A phenylalanine on a helix, set beside a glutamate, is the most distinctive residue of the site considered here on a STAS domain-containing protein from Nitrospirota. The site takes in helices, strands and loops, and it mixes nonpolar side chains with charged ones.

The target sequence is: MMTEPSGTNTPQAQAENPRHLAPIGDLSIFEAGEFKEALVKLMANEGLVSLDLSNVDRVDTAAIQLMLAARKQARMLVMGIPEDLQDKLKQLGFTGQLSE

The binder is a nanobody (VHH) that starts as: AVQLQASGGGFVQPGGSLRLSCAASGFTFSKAMMGWFRQAPGKEREFVSAIDSRRGSTYYADSVKGRFTISRDNSKNTVYLQMNSLRAEDTATYYCARITKFAVLVGGSGDGPDVWGQGTQVTVSS

Predicted structure:
């Protein structure tokens, strides 16, 4: 949290950084609506955005399709893909499609 | 209004046990990720435990693994922290929190809880 109270410490410096989303826990069909809304907010402005998957647990096909669609619509850096998710992507035939 | 009411703190000897409860209102509890944090005097608030909404996946700080158990009861809108084998180092004010699973950050850091309860004091001393 920014602690500088003067006018020179407005959030303007934060606007120069990439938007970032780090989902936590399960990304199932039941979280898909909220996840989609977060992805829309993430991509609201032009520029590079980042998606950190290091803290996700279970990811189902609905969430995978949302992430694949988001990567087609924005310059998105996807990082921290857990081994379980990497294995699932390979099993489903999507090897490398999130990490490229 | 979103409210979190933590209770169950107290004074206990080392090796003892306590069970914290946090009653929630004002939001769809069954869809929320909930957590416990603690803050000792003069120290920064630190993560203790969290529990996901649907399948109940649980997360623990290394310092409490094997001794603390988080659970939830969606029918009562309540999250619990069972604390066993308590140590002097566990002395702190314990806060329950709703954890934002999908926060979009600009230049930001960390996952931030978006709602905090008032704390409940846990004191472990002989």
């Amino acid at each position: 949290m920014m602690t500088e109270p003067s006018g020179t410490n407005t959030p303007q410096a934060q606007a120069e950084n990439p938007r970032h989303l780090a989902p936590i826990g399960d990304l199932s069909i039941f979280e898909a609506g909220e996840f989609k809304e977060a992805l829309v907010k993430l991509m609201a402005n032009e520029g590079l955005v980042s998606l950190d998957l290091s803290n996700v647990d279970r990811v189902d096909t609905a969430a995978i399709q949302l992430m694949l669609a988001a990567r087609k619509q924005a310059r998105m850096l996807v990082m921290g893909i857990p081994e379980d998710l990497q294995d699932k992507l390979k099993q489903l035939g999507f090897t490398g499609q999130l990490s490229e | 209004a979103v409210q979190l009411q933590a209770s169950g703190g107290g004074f206990v000897q080392p090796g003892g046990s306590l069970r914290l409860s946090c009653a929630a209102s004002g939001f769809t509890f069954s869809k929320a990720m909930m957590g416990w944090f603690r803050q000792a005097p003069g120290k920064e608030r630190e993560f203790v435990s969290a529990i996901d909404s649907r399948r109940g996946s649980t997360y623990y700080a290394d310092s409490v693994k094997g001794r603390f158990t988080i659970s939830r009861d969606n029918s009562k809108n309540t999250v619990y922290l069972q604390m066993n084998s308590l140590r002097a180092e566990d002395t702190a004010t314990y806060y329950c929190a709703r954890i934002t699973k999908f926060a979009v950050l600009v230049g930001g850091s960390g996952d931030g809880p978006d709602v905090w309860g008032q704390g409940t004091q846990v004191t472990v001393s002989s």

Structures and outcomes alike are computed, not measured, and each effect rests on a score for the predicted interface. Numbering runs sequentially along each chain and follows no antibody scheme. Each step makes substitutions in the binder and is compared with the reference, the best design so far.

Step 1 changes serine 57 to histidine in CDR2. The starting design has no reliable placement on the target, so the serine has no contacts to describe. The variant is inferior by the score. Its placement is also uncertain, which leaves the loss unexplained.

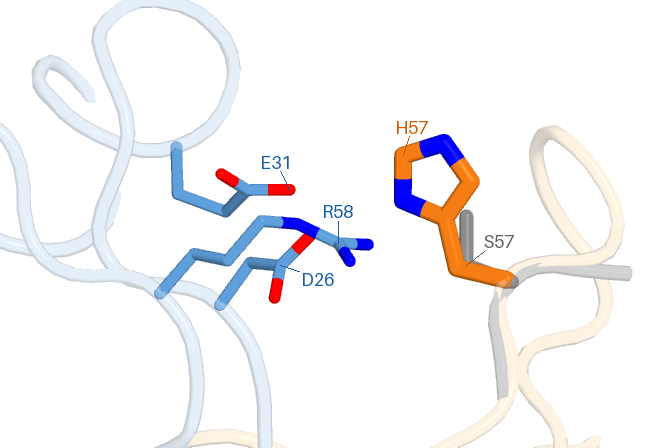
Serine 57 to histidine is shown with the old binder laid onto the new pose, the old side chain gray, the new one orange, and target Asp26, Glu31 and Arg58 blue. Each close-up shows one of several predicted models, with close polar atoms joined by dashes; some don't hold up in repeat predictions, and the text doesn't count them.

Step 2 pairs serine 53 to arginine in CDR2 with valine 104 to isoleucine in CDR3, neither with known partners. The result is a predicted loss. No dependable pose emerges, and the effects of the added charge and the larger branched side chain cannot be separated.

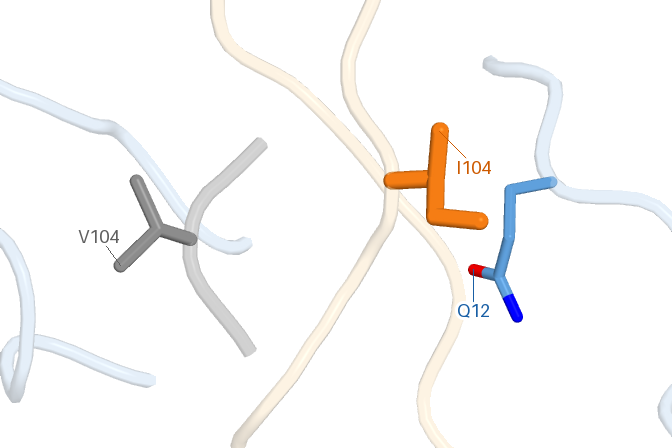
Valine 104 to isoleucine is overlaid on the new pose, with target Gln12.

Step 3 enlarges two CDR3 residues whose contacts are unknown, taking alanine 103 to tyrosine and glycine 107 to leucine. Together they are computed to be unfavorable. The binder remains poorly placed, so no particular contact can be blamed.

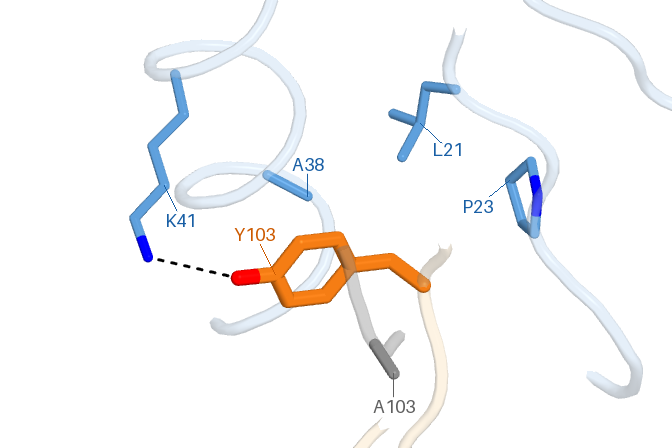
Alanine 103 to tyrosine appears with target Leu21, Pro23, Ala38 and Lys41.

Step 4 takes phenylalanine 102 to valine in CDR3, where the ring has no established partner in the reference. This design is inferior by the score. Valine offers less nonpolar surface, which may matter, but there is no trustworthy pose to confirm it.

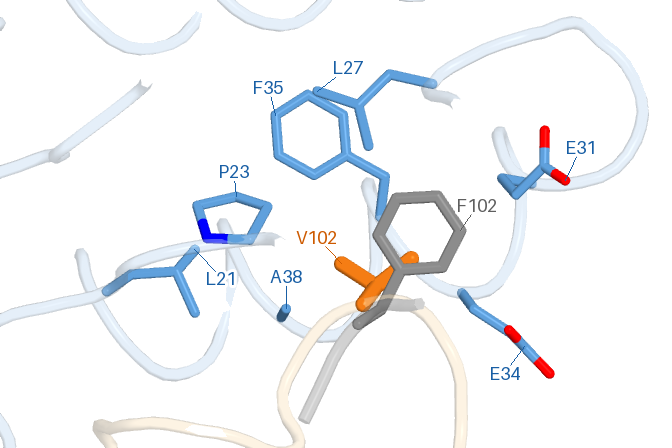
Phenylalanine 102 to valine is drawn with target Pro23, Leu27, Glu31, Glu34 and Phe35.

Step 5 combines aspartate 52 to asparagine in CDR2 with valine 106 to isoleucine in CDR3, again without contacts to go on. A predicted loss follows. One substitution removes a charge and the other adds a carbon, but the unsettled complex does not reveal which is responsible.

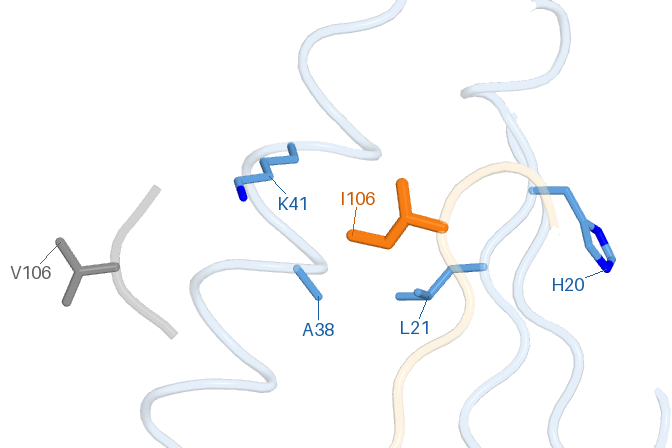
Valine 106 to isoleucine is overlaid on the new pose, with target His20, Leu21, Ala38 and Lys41.

Step 6 changes tyrosine 59 to leucine, at a CDR2 position with no assignable partner. The score is essentially unchanged, and the starting design stays the reference. With both poses in doubt, this says little about what the tyrosine could contribute to a formed interface.

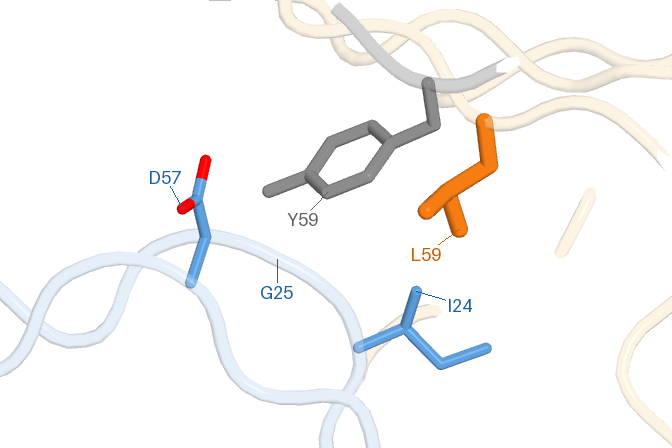
Tyrosine 59 to leucine appears with target Ile24, Gly25 and Asp57.

Step 7 takes glycine 107 to methionine in CDR3, where the glycine's surroundings are undefined. The substitution is computed to be unfavorable. The pose is still unresolved, so a cost from losing glycine's backbone freedom is only a possibility.

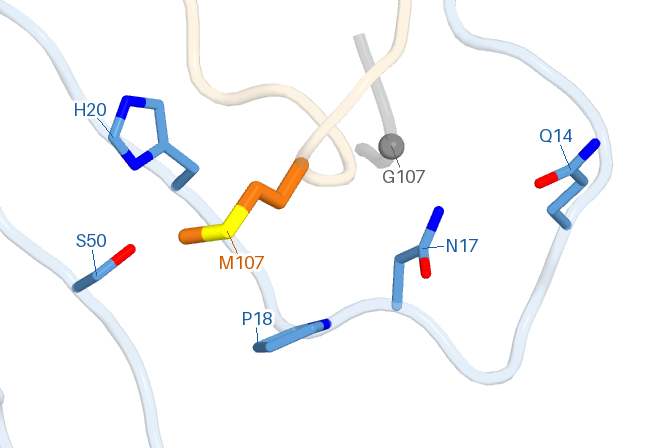
Glycine 107 to methionine is drawn with target Gln14, Asn17, Pro18, His20 and Ser50.

Step 8 joins serine 57 to asparagine in CDR2 with glycine 112 to tyrosine in CDR3. Neither old residue has defined contacts. The pair brings a large predicted gain and is carried forward in the new reference.

The binder now has a pose that can be interpreted. Its Tyr112 lies against target Ile24, while its Asn57 only grazes target Asp26 and Asp57. An aromatic ring covering a nonpolar loop residue is a plausible source of the gain, although neither substitution is tested alone.

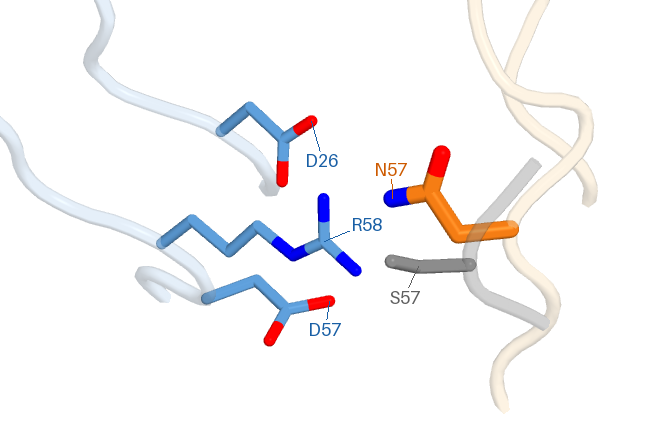
Serine 57 to asparagine appears with target Asp26, Asp57 and Arg58.

Step 9 changes arginine 55 to aspartate in CDR2 and serine 109 to alanine in CDR3. The arginine forms salt bridges with target Asp26 and Asp57 and rests against target Arg58 despite their like charges. The serine has no consistent partner. The variant is far inferior by the score and loses its defined pose. Putting a carboxylate beside two target aspartates probably turns attraction into repulsion, though the alanine may contribute.

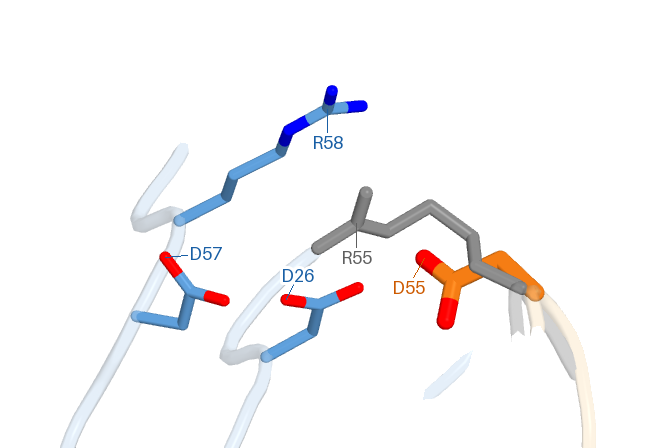
Arginine 55 to aspartate is overlaid on the earlier pose, with target Asp26, Asp57 and Arg58.

Step 10 takes phenylalanine 102 to methionine and leucine 105 to histidine, both in CDR3. The ring sits among target Pro23, Leu27, Glu31, Glu34, Phe35 and Ala38, and the leucine shares a backbone hydrogen bond with target His20. The outcome is a predicted loss.

Binder His105 keeps that bond and adds packing against His20. Binder Met102 still reaches Glu31, Glu34 and Phe35, but gives up Pro23, Leu27 and Ala38. A slim, flexible chain seems to fill this pocket less fully than a ring, though its effect is not isolated.

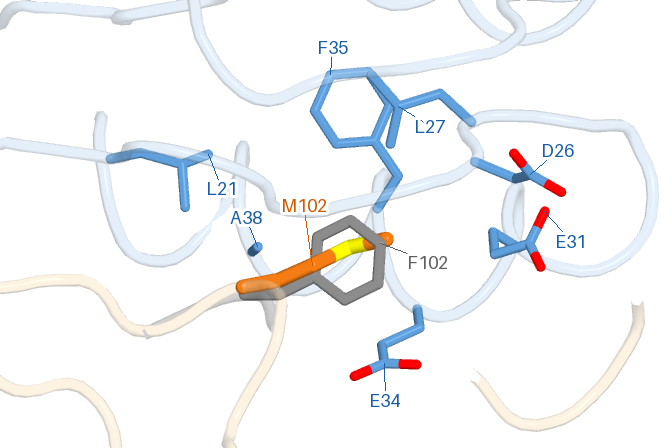
Phenylalanine 102 to methionine is drawn with target Leu27, Glu31, Glu34, Phe35 and Ala38.

Step 11 changes arginine 54 to histidine in CDR2 and phenylalanine 102 to histidine in CDR3. The arginine makes salt bridges with target Asp26 and Glu31, hydrogen bonds to Ser28 and leans on Phe30, while the binder's phenylalanine occupies the pocket just described. The combination is computed to be strongly unfavorable, and no reliable pose remains. Histidine is shorter than arginine, mostly uncharged, and more polar than phenylalanine, so either substitution could be costly.

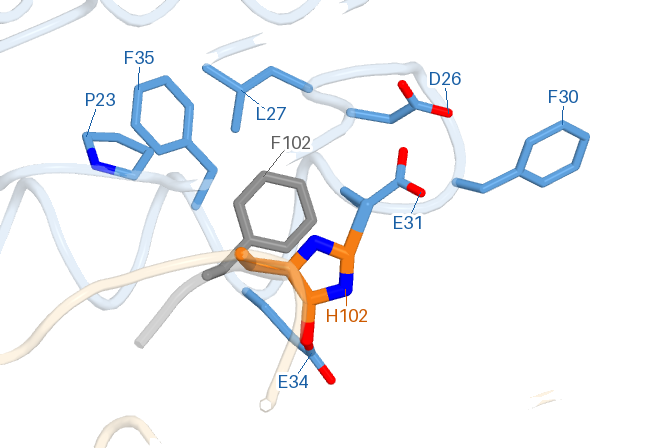
Phenylalanine 102 to histidine appears with target Pro23, Leu27, Phe30, Glu31, Glu34 and Phe35.

Step 12 pairs lysine 31 to arginine in CDR1 with aspartate 111 to tyrosine in CDR3. Neither old residue touches the target consistently. The design is superior by the score and becomes the reference, with both substitutions kept.

Binder Tyr111 settles against target Ile24, and binder Arg31 just brushes target Glu34. The pose also shifts. Binder Lys101 now packs against Ile24, and binder Asp52 gains a hydrogen bond to the backbone of target Asp26 while coming close to its negative charge. Binder Arg54 loses both salt bridges and its bond to target Ser28. Better coverage of Ile24 may outweigh those losses, but the credit belongs to the two substitutions jointly.

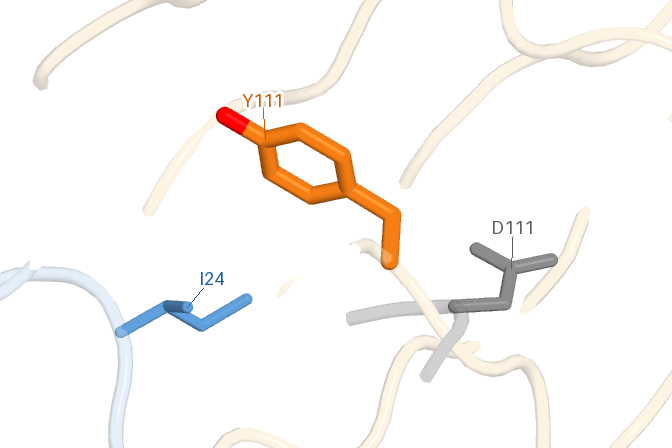
Aspartate 111 to tyrosine is shown with target Ile24.

Step 13 takes aspartate 52 to leucine and arginine 54 to tyrosine in CDR2. The aspartate bonds to the backbone of target Asp26 and lies near the like charges of Asp26 and Glu31. The arginine rests on target Phe30. A large predicted loss results, and the binder can no longer be placed with confidence. Relief of charge repulsion, if there is any, apparently fails to repay what the pair disrupts.

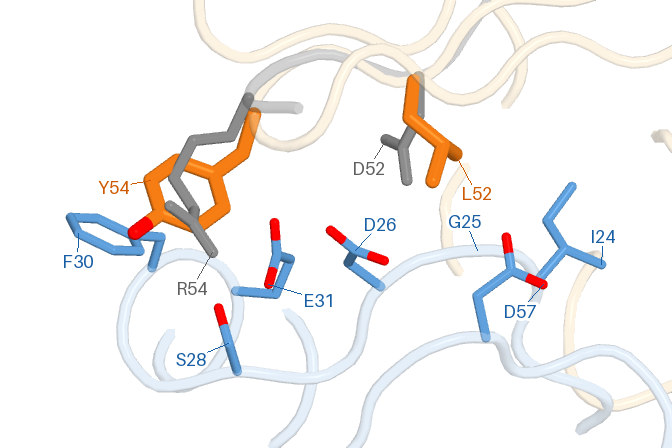
Aspartate 52 to leucine and arginine 54 to tyrosine are overlaid on the earlier pose, with target Asp26, Ser28, Phe30 and Glu31.

Step 14 changes aspartate 52 to leucine alone, replacing the same partner of the target Asp26 backbone. This variant is far inferior by the score and also lacks a settled pose. The leucine is thus sufficient for a large loss, while the effect of tyrosine at binder position 54 remains unknown. A small polar group probably suits this spot against the target loop, where leucine adds bulk and offers no side-chain hydrogen bond.

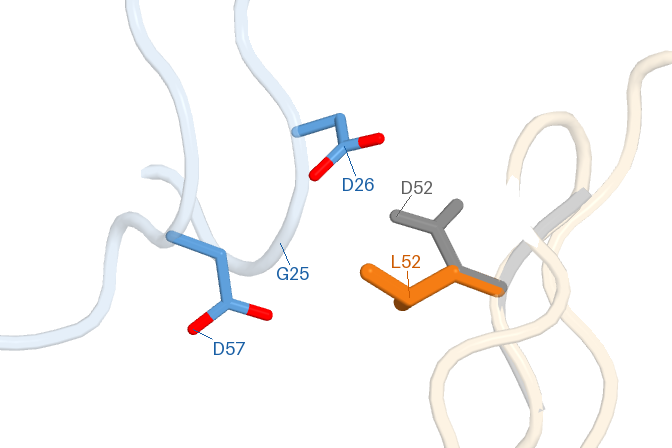
Aspartate 52 to leucine is overlaid on the earlier pose, with target Gly25, Asp26 and Asp57.

Step 15 takes leucine 105 to valine in CDR3. The leucine's backbone hydrogen bonds to the backbones of target Arg19 and His20. The substitution is computed to be about neutral and is not kept. Valine preserves those bonds and adds packing against His20. The position appears to work mainly through its main chain, which either residue can supply.

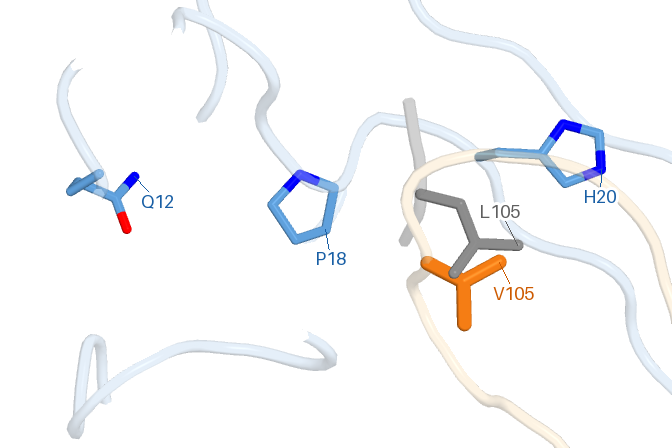
Leucine 105 to valine appears with target Gln12, Pro18 and His20.

Step 16 changes valine 104 to leucine in CDR3, where the valine touches only target Pro18. It yields a predicted gain, and the leucine joins the reference. Binder Leu104 keeps Pro18 and also reaches target Leu21, Lys41 and Leu42, although binder Val106 loses its own contact with Pro18. The longer side chain likely spans a nonpolar patch between strand and helix that valine cannot cover, with the lysine's hydrocarbon stem perhaps forming part of that surface.

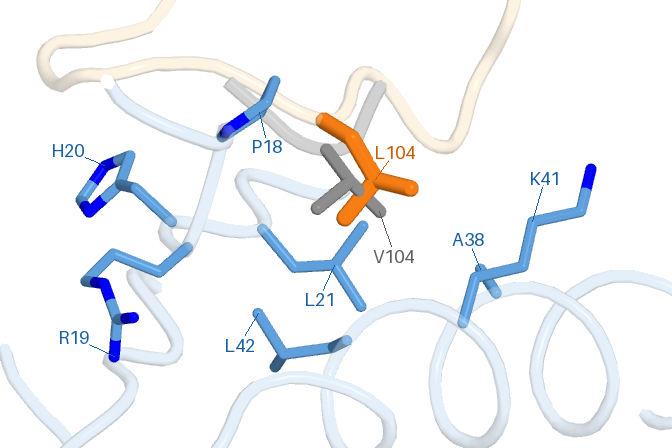
Valine 104 to leucine is drawn with target Pro18, Leu21, Lys41 and Leu42.

Step 17 takes glycine 108 to methionine in CDR3. The glycine's backbone hydrogen bonds to target His20. By the score, the variant is inferior. That bond disappears, and the methionine finds no lasting contact in exchange. Glycine may allow a local bend that presents the backbone to the histidine.

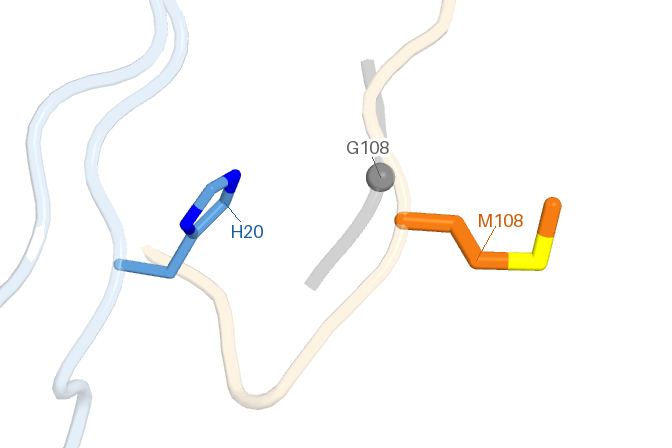
Glycine 108 to methionine is shown with target His20.

Step 18 changes glycine 107 to proline in CDR3, where the glycine makes only glancing contact with target His20. The substitution is computed to be unfavorable.

Proline packs against His20, but the pose moves. Binder Leu104 and Val106 gain backbone hydrogen bonds with target Asn17 and Ala15 respectively, and Val106 also packs against Ala15. Meanwhile binder Ala103 loses its backbone bond to target Ala22, and binder Leu105 loses its bond to target Arg19 and its packing on His20. The new pairing seems a poor trade. Since methionine here also gives a loss, as does the pair containing leucine, the position may need glycine's small size or flexibility.

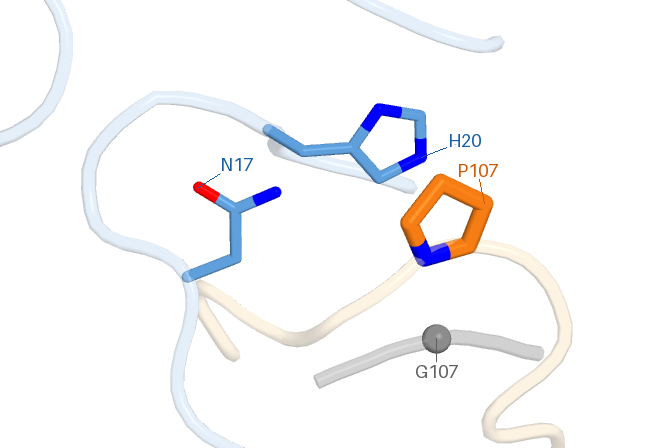
Glycine 107 to proline appears with target Asn17 and His20.

The best design overall is the reference from step 16. It carries lysine 31 to arginine, serine 57 to asparagine, valine 104 to leucine, aspartate 111 to tyrosine and glycine 112 to tyrosine. It is far superior to the start by the score, and its interface is predicted with confidence.

Its sequence is: AVQLQASGGGFVQPGGSLRLSCAASGFTFSRAMMGWFRQAPGKEREFVSAIDSRRGNTYYADSVKGRFTISRDNSKNTVYLQMNSLRAEDTATYYCARITKFALLVGGSGYYPDVWGQGTQVTVSS

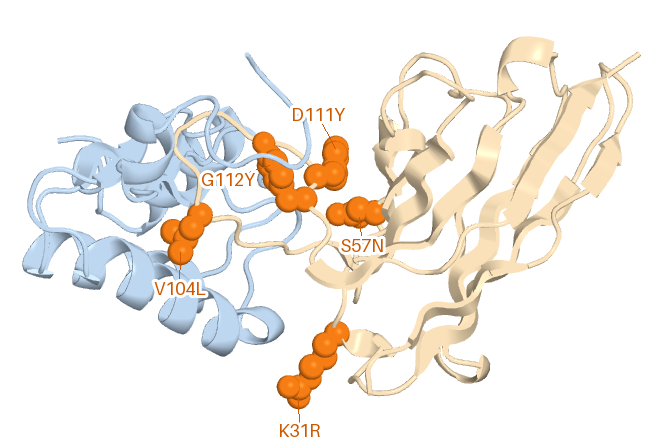
The whole final complex is shown with the target pale blue, the binder pale orange, and side chains that differ from the start as orange spheres.

Against this target, the predictions favor a CDR3 that pairs its backbone with the target's and sets nonpolar side chains alongside. Binder Lys101, Ala103 and Leu105 make those backbone bonds along the target stretch from Arg19 to Ile24. Phenylalanine is preferred at binder position 102, in the pocket by target Leu27 and Phe35, and leucine at 104, reaching target Leu21 and Leu42. Target Ile24 is covered by binder Met33, Lys101 and Tyr111. Tyrosines at 111 and 112 each come with a gain, though only as members of pairs, and Tyr112 is not among the final contacts.

Around the target's acidic loops, the predictions favor polar and positive partners. Binder Arg55 forms a salt bridge with target Asp26, binder Asn57 and Tyr59 hydrogen bond to target Asp57, and binder Lys101 pairs with Glu31 on the adjoining target helix. Binder Arg54 lies on target Phe30, and binder Asp52 supplies a hydrogen bond that appears worth the nearby like charges.

The predictions argue against leucine at binder position 52, smaller or more polar replacements at 102, and replacing the glycines at 107 and 108. Charge reversal at 55 is probably also to be avoided, while position 105 accepts leucine and valine about equally.